# Fitting a nanobody to the ribonuclease P protein of Buchnera aphidicola

How can a nanobody grip a surface made largely of loops, where oily and aromatic side chains lie among polar groups that need hydrogen-bonding partners? That is the problem posed by this site on the protein component of Buchnera aphidicola ribonuclease P. All structures and outcomes here come from computation, not from experiment.

Target sequence: MNKNYFFSKKLRLLNYVDINKVYKNHSFFRIKAFQMIILSRLSYLEYPRLCINISKKYIKLSCDRNRIKRLVRESFRKLQYDLIKMDYIILFTSNISNISNIILNRNLGNLWNYYVFPNY

Starting nanobody: QVQLQESGGGLVQAGGSLRLSCAASGSTFTNYLFGWYRQAPGKQRELVAVIGGRLIQYADSVKGRFTISRDNAKNTVYLQMDSLRPEDTAVYYCNAIPRRGPPGDYWGQGTQVTVSS

Computed backbone of the complex, before any changes:
């Protein structure tokens, strides 16, 4: 009865074939904002899945990559019941390691909100 | 589940305009993201435009010529097509993807658009 908001294992997009499907045949056009890109594809699963692709080319320190991954997962898990049930890939187009947690959280919320209908 | 009915297709000369309508019924209109797709003979169906909450996006081939809009009071999605070209000739389909409830997508039966030179 009670919803859980954990970033459980089922929410992880890990299968190489499914990841490639999102890169090659996404259902919506890419959303590009805040030095991030979201790709999405309808999966017909009853829950959304997330793949995070952070290039070492842009974000060289592992602690920075881990911090960013944690914030992305945190924003995603909180929205898991409101997001359209798709496979999502999030990409980074530049080094954002100097962006504060507060600003990054706000930017992620605004980015995900493209895939969430407003509550009325 | 939502039911979709397209209208507004037809024959038009190159450079002309058409407005397609997609009437939605049988479900809560605001629960859906809507898209227009098109399929030319022998080709795969392709996304033309999408509209959701704040999301509006277009295929590169139609940017500046096509405008998607929605009227929540009339439960209708529109595709205004201006400066039509022969390569825009296709069957145009309305598609809806629900935010809530079972995953899936819903399609109309399509409306033919033919652009003559």

Residues are numbered sequentially along each chain, without an antibody numbering scheme. Every mutation is in the nanobody, and each variant is built on and compared with the current lead, the best design so far.

## R99T + P103K

Problem: In CDR3, R99 packs on target F117, while P103 lies against target Y44, L45 and E46. What do threonine and lysine do in their places?

Solution: Predicted affinity decreases, so the starting design remains the lead. T99 touches target I84 and F117, but K103 keeps only Y44. The pose shifts, and nanobody D105 loses its hydrogen bond to Y44. Losing proline's rigid ring may contribute, though neither mutation is tested alone.

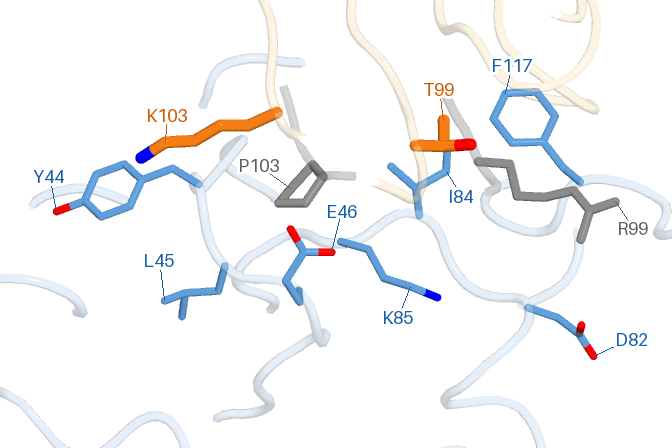
R99T + P103K near target Y44, E46 and F117, with old side chains in gray, new ones in orange and target residues in blue. Dashes in these pictures mark polar contacts in a single prediction; the text goes by what most predictions agree on, which may be fewer bonds.

## L33I

Problem: L33 in CDR1 contacts the hydrophobic target residues F28, I84 and F117. Does moving its branch point matter?

Solution: Predicted binding is improved, and L33I is carried forward. I33 keeps F28 and I84 but loses F117. In CDR2, Q57 gains a hydrogen bond to the backbone of target F29, and R54 replaces L55 against target Y114. The benefit may come from this resettling of the interface.

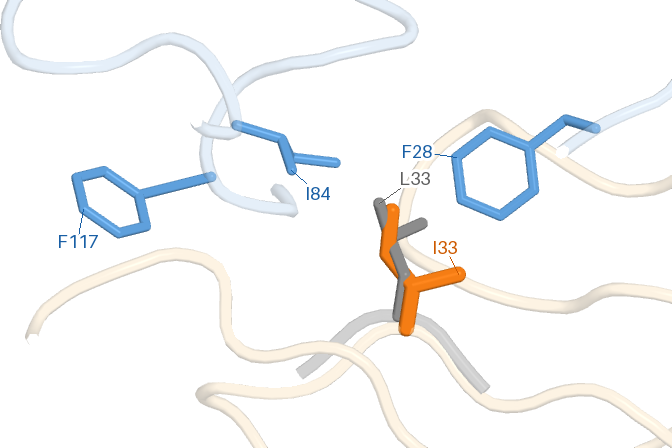
L33I beside target F28, I84 and F117.

## R100F

Problem: In the current lead, R100 of CDR3 has no stable target contact. How does an aromatic ring fare here?

Solution: The mutation is predicted to be severely damaging. F100 only grazes target Y81 and K85, and neighboring G101 loses its backbone hydrogen bond to K85. The ring probably disturbs the loop while finding little to cover.

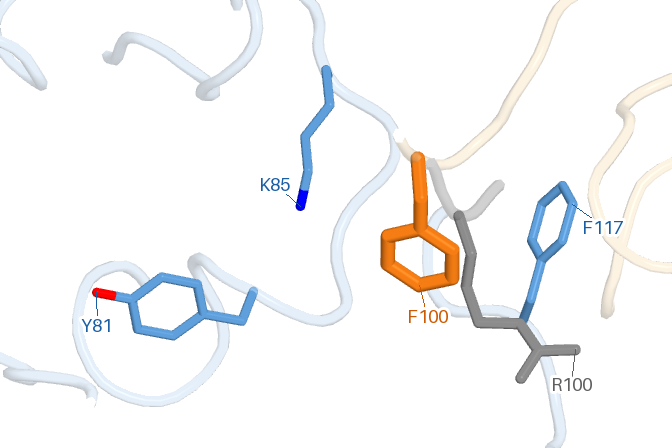
R100F with target Y81, K85 and F117.

## P98R + R99G

Problem: In CDR3, P98 brushes target I84 and R99 rests on target F117. What follows from arginine at 98 and glycine at 99?

Solution: Predicted affinity increases, and both mutations join the lead. Neither new residue makes much contact. However, nanobody R100 gains a hydrogen bond to the backbone of target P118, I97 reaches target M86, and L55 returns to Y114 in place of R54. A more flexible loop may position its other residues better, but the credit belongs to the pair.

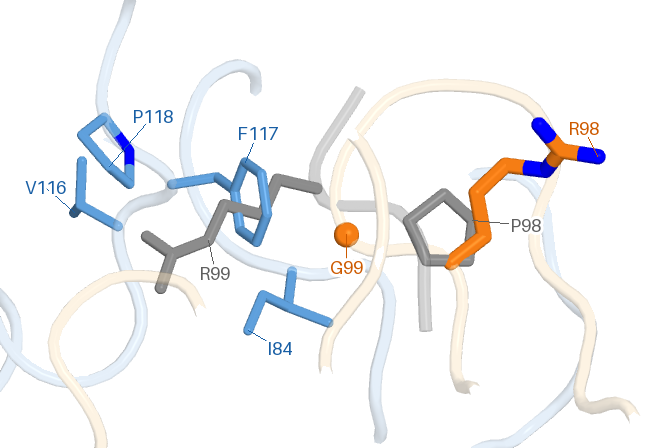
P98R + R99G near target I84, F117 and P118.

## G104V

Problem: G104 in CDR3 skims target L42 and Y44. What happens when it gains a branched side chain?

Solution: This is computed to be strongly unfavorable. Valine sits no more snugly, and the G101 bond to target K85 disappears. The loop may need a backbone shape that glycine adopts easily and valine resists.

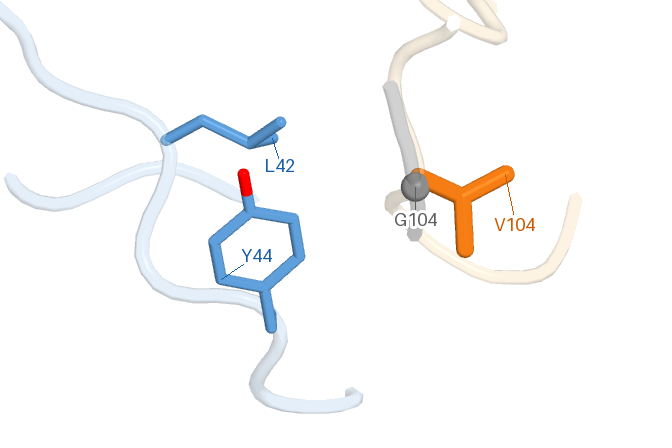
G104V next to target L42 and Y44.

## Y32L

Problem: Y32 in CDR1 makes only glancing contact with target F117. Can leucine stand in for it?

Solution: Predicted binding is reduced. L32 is just as peripheral, and nanobody I97 loses contact with target F28. Tyrosine may support the neighboring loops.

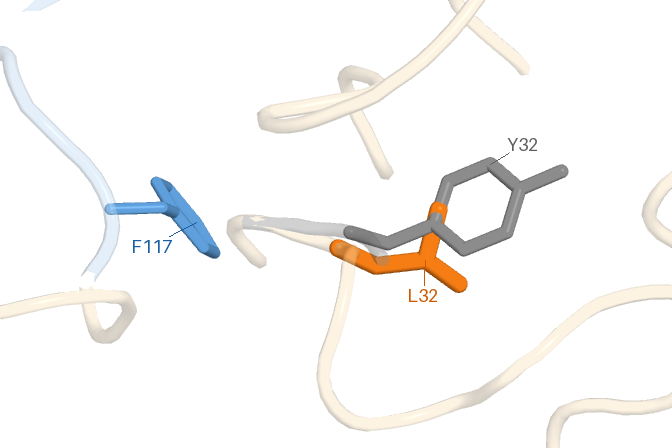
Y32L near target F117.

## R54K

Problem: R54 in CDR2 packs on target N113 and P118 and hydrogen-bonds to the backbone of V116. Is lysine, also positive, equivalent?

Solution: The swap is predicted to be harmful. K54 packs on and hydrogen-bonds to N113 but loses P118 and V116. Arginine's longer reach and flat guanidinium group seem to matter beyond charge.

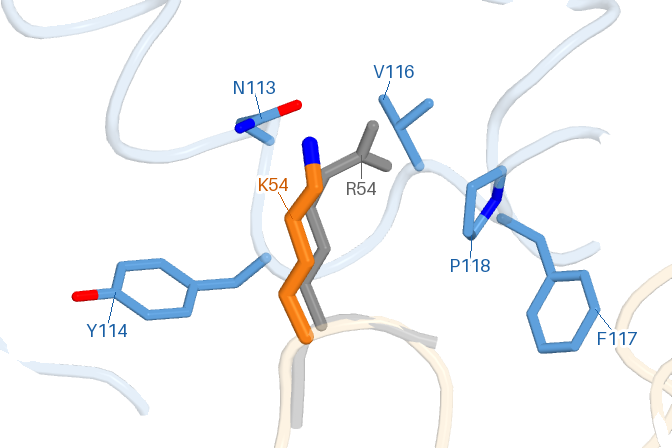
R54K among target N113, V116 and P118.

## G53F

Problem: G53 in CDR2 lightly touches target F117 and P118. What does a large ring do here?

Solution: Predicted binding is essentially unchanged, and the lead keeps glycine. F53 packs on target P118 and Y120. Those gains appear offset elsewhere: L55 leaves target F28, and the hydrogen bonds from Q57 to target F29 and from R100 to target N119 are lost.

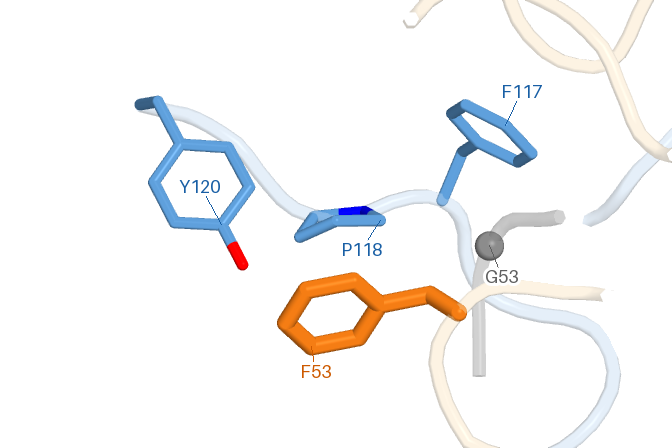
G53F with target F117, P118 and Y120.

## R100V

Problem: R100 now packs on target F117 and hydrogen-bonds to N119 and the P118 backbone. How does a small hydrophobic residue compare?

Solution: Predicted affinity decreases sharply. V100 retains F117, but its side chain cannot form hydrogen bonds. G101 and P103 also release target K85. As with phenylalanine, the harm seems to spread along CDR3.

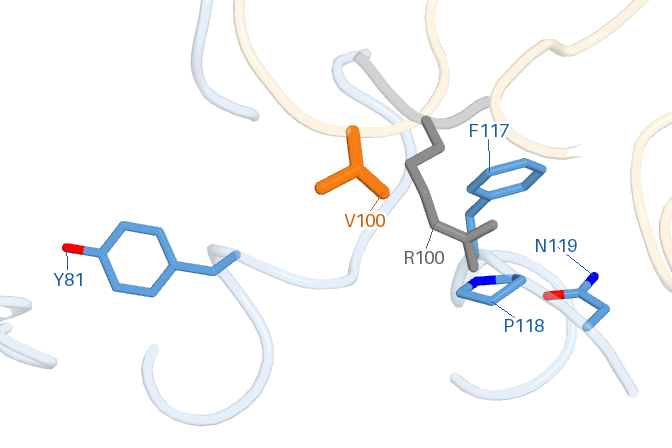
R100V beside target F117, P118 and N119.

## G101R + P103V

Problem: G101 bonds through its backbone to target K85, and P103 packs on target Y44, L45, E46 and K85. What if they become arginine and valine?

Solution: The pair is computed to be highly unfavorable. Salt bridges form from R101 to target E46 and from R100 to target D82, yet the backbone bond to K85 is gone and V103 merely brushes Y44. Exposed charge pairs probably cannot repay the lost fit, though the mutations' separate effects are unknown.

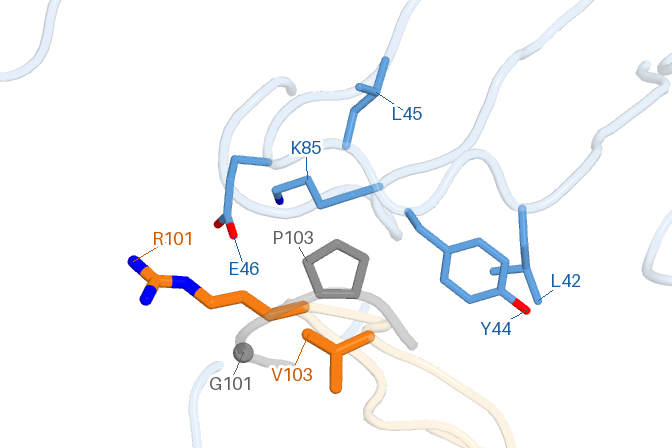
G101R + P103V near target Y44, E46 and K85.

## R54L

Problem: R54 spans target N113, P118 and the V116 backbone. What does uncharged leucine make of this spot?

Solution: Predicted binding is reduced. L54 holds only N113, although nanobody T30 gains contact with target Y120. Like lysine, leucine misses V116 and P118, which likely explains the drop.

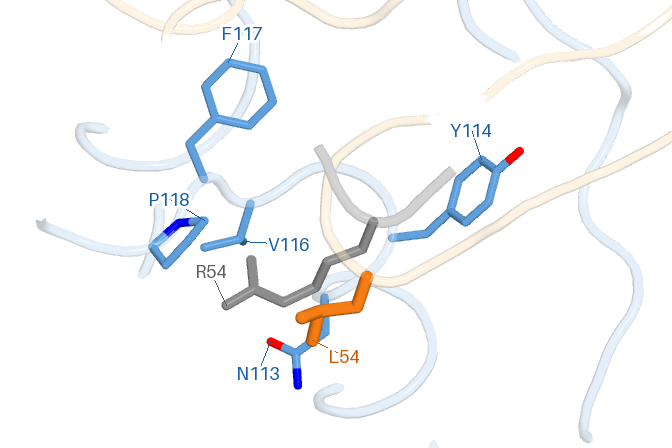
R54L with target N113, V116 and P118.

## Y32D

Problem: Y32 sits at the fringe of target F117. How does a short, negative side chain behave there?

Solution: It is predicted to be very damaging. No reliable bound arrangement emerges, so there are no contacts to explain the result.

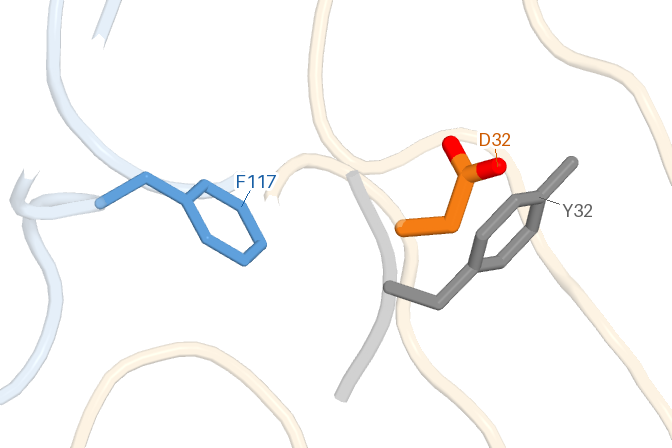
Y32D and target F117.

## Y58R

Problem: Y58 in CDR2 only grazes target F29. What is the effect of arginine?

Solution: The mutation is predicted to be advantageous and enters the lead. R58 also just grazes F29, and nanobody I97 loses target M86, so the contacts do not account for the gain.

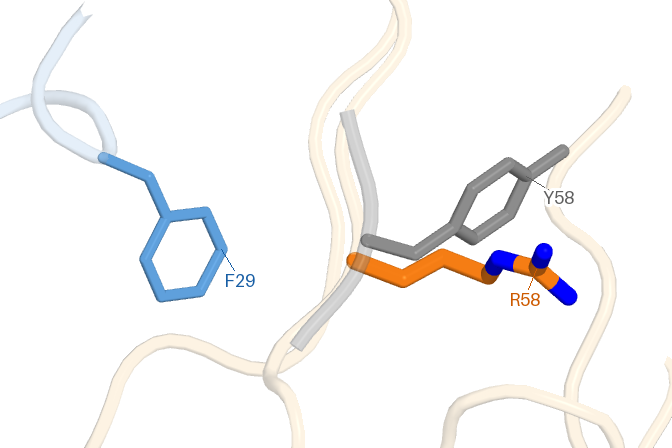
Y58R next to target F29.

## Y32N + G53A

Problem: Y32 brushes target F117, and G53 brushes F117 and P118. How do asparagine and alanine fare together?

Solution: Predicted affinity decreases. A53 packs on F117 while N32 stays marginal. Nanobody L55 trades target F28 for I31, I97 regains M86, and Q57 loses its bond to F29. The result fits a preference for tyrosine at 32, but either mutation could be responsible.

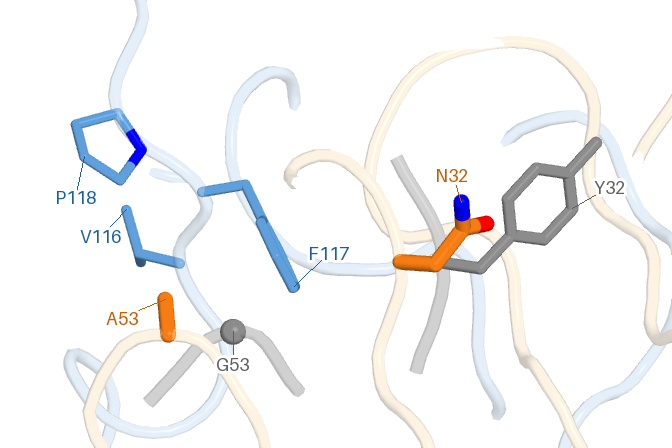
Y32N + G53A near target V116, F117 and P118.

## Y32R

Problem: What happens if Y32, still in light contact with target F117, becomes long and positive?

Solution: This is computed to be strongly unfavorable, and no trustworthy pose is found. Since hydrophobic, negative and positive replacements all fall short, tyrosine may have a structural role that its target contacts do not reveal.

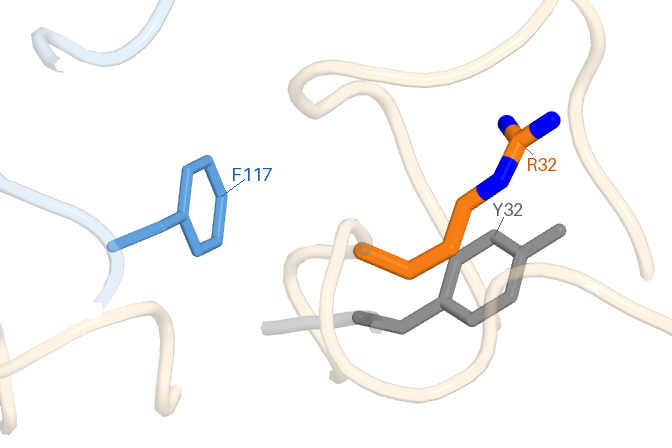
Y32R and target F117.

## R54L alongside R58

Problem: With Y58R in place, R54 packs on target N113, Y114 and P118 and bonds to the V116 backbone. How does leucine do in this setting?

Solution: It is again predicted to be harmful. L54 keeps only N113. New contacts from L55 to target I31 and from I97 to target M86 apparently cannot replace what arginine supplies.

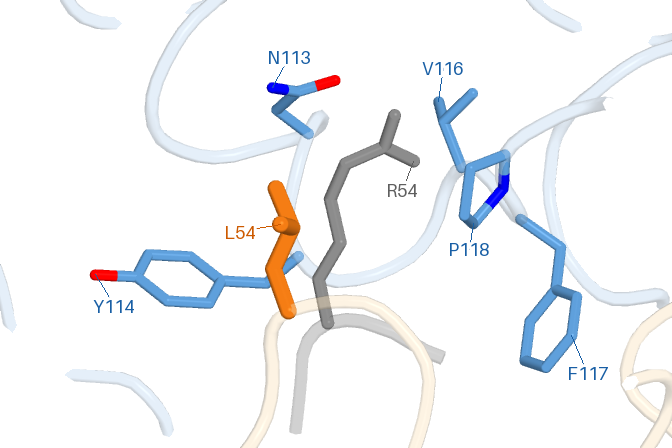
R54L among target N113, Y114, V116 and P118.

## What this target asks of a binder

The best design carries L33I + P98R + R99G + Y58R. Its predicted binding is greatly improved over the start, and its interface is modelled with confidence.

Final nanobody: QVQLQESGGGLVQAGGSLRLSCAASGSTFTNYIFGWYRQAPGKQRELVAVIGGRLIQRADSVKGRFTISRDNAKNTVYLQMDSLRPEDTAVYYCNAIRGRGPPGDYWGQGTQVTVSS

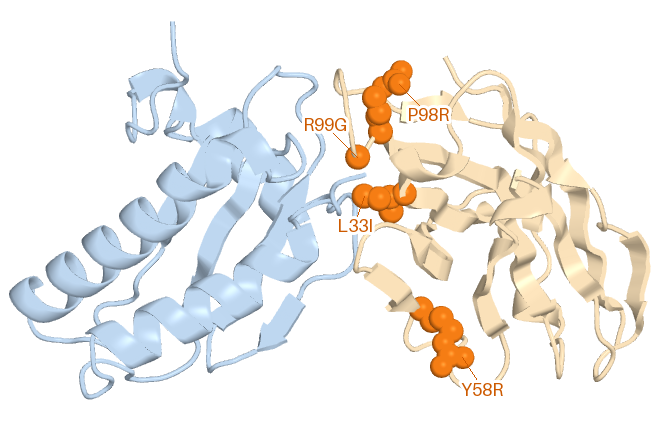
The final complex, with the target in pale blue, the nanobody in pale orange and side chains that differ from the start as orange spheres.

The predictions favor hydrophobic cover for target F28 and F29, supplied by nanobody I33, L47, V50, L55, A59 and I97, with Q57 bonding to the F29 backbone. Of these, only position 33 is varied, and isoleucine is preferred to leucine.

Along the target's C-terminal stretch, they favor arginine at nanobody positions 54 and 100, where it combines packing with hydrogen bonds to the backbone of target V116 and P118, respectively. In CDR3, they favor R98 with G99, and keeping G101, P103 and G104. This loop bonds to target K85 and places P103 and D105 against target Y44. Y32 and R58 are also preferred, despite little direct contact.

The predictions argue against replacing Y32, shortening R54, making position 100 hydrophobic, or giving up CDR3's fit for salt bridges. Every variant that loses the backbone bond between nanobody position 101 and target K85 shows a large fall in predicted affinity.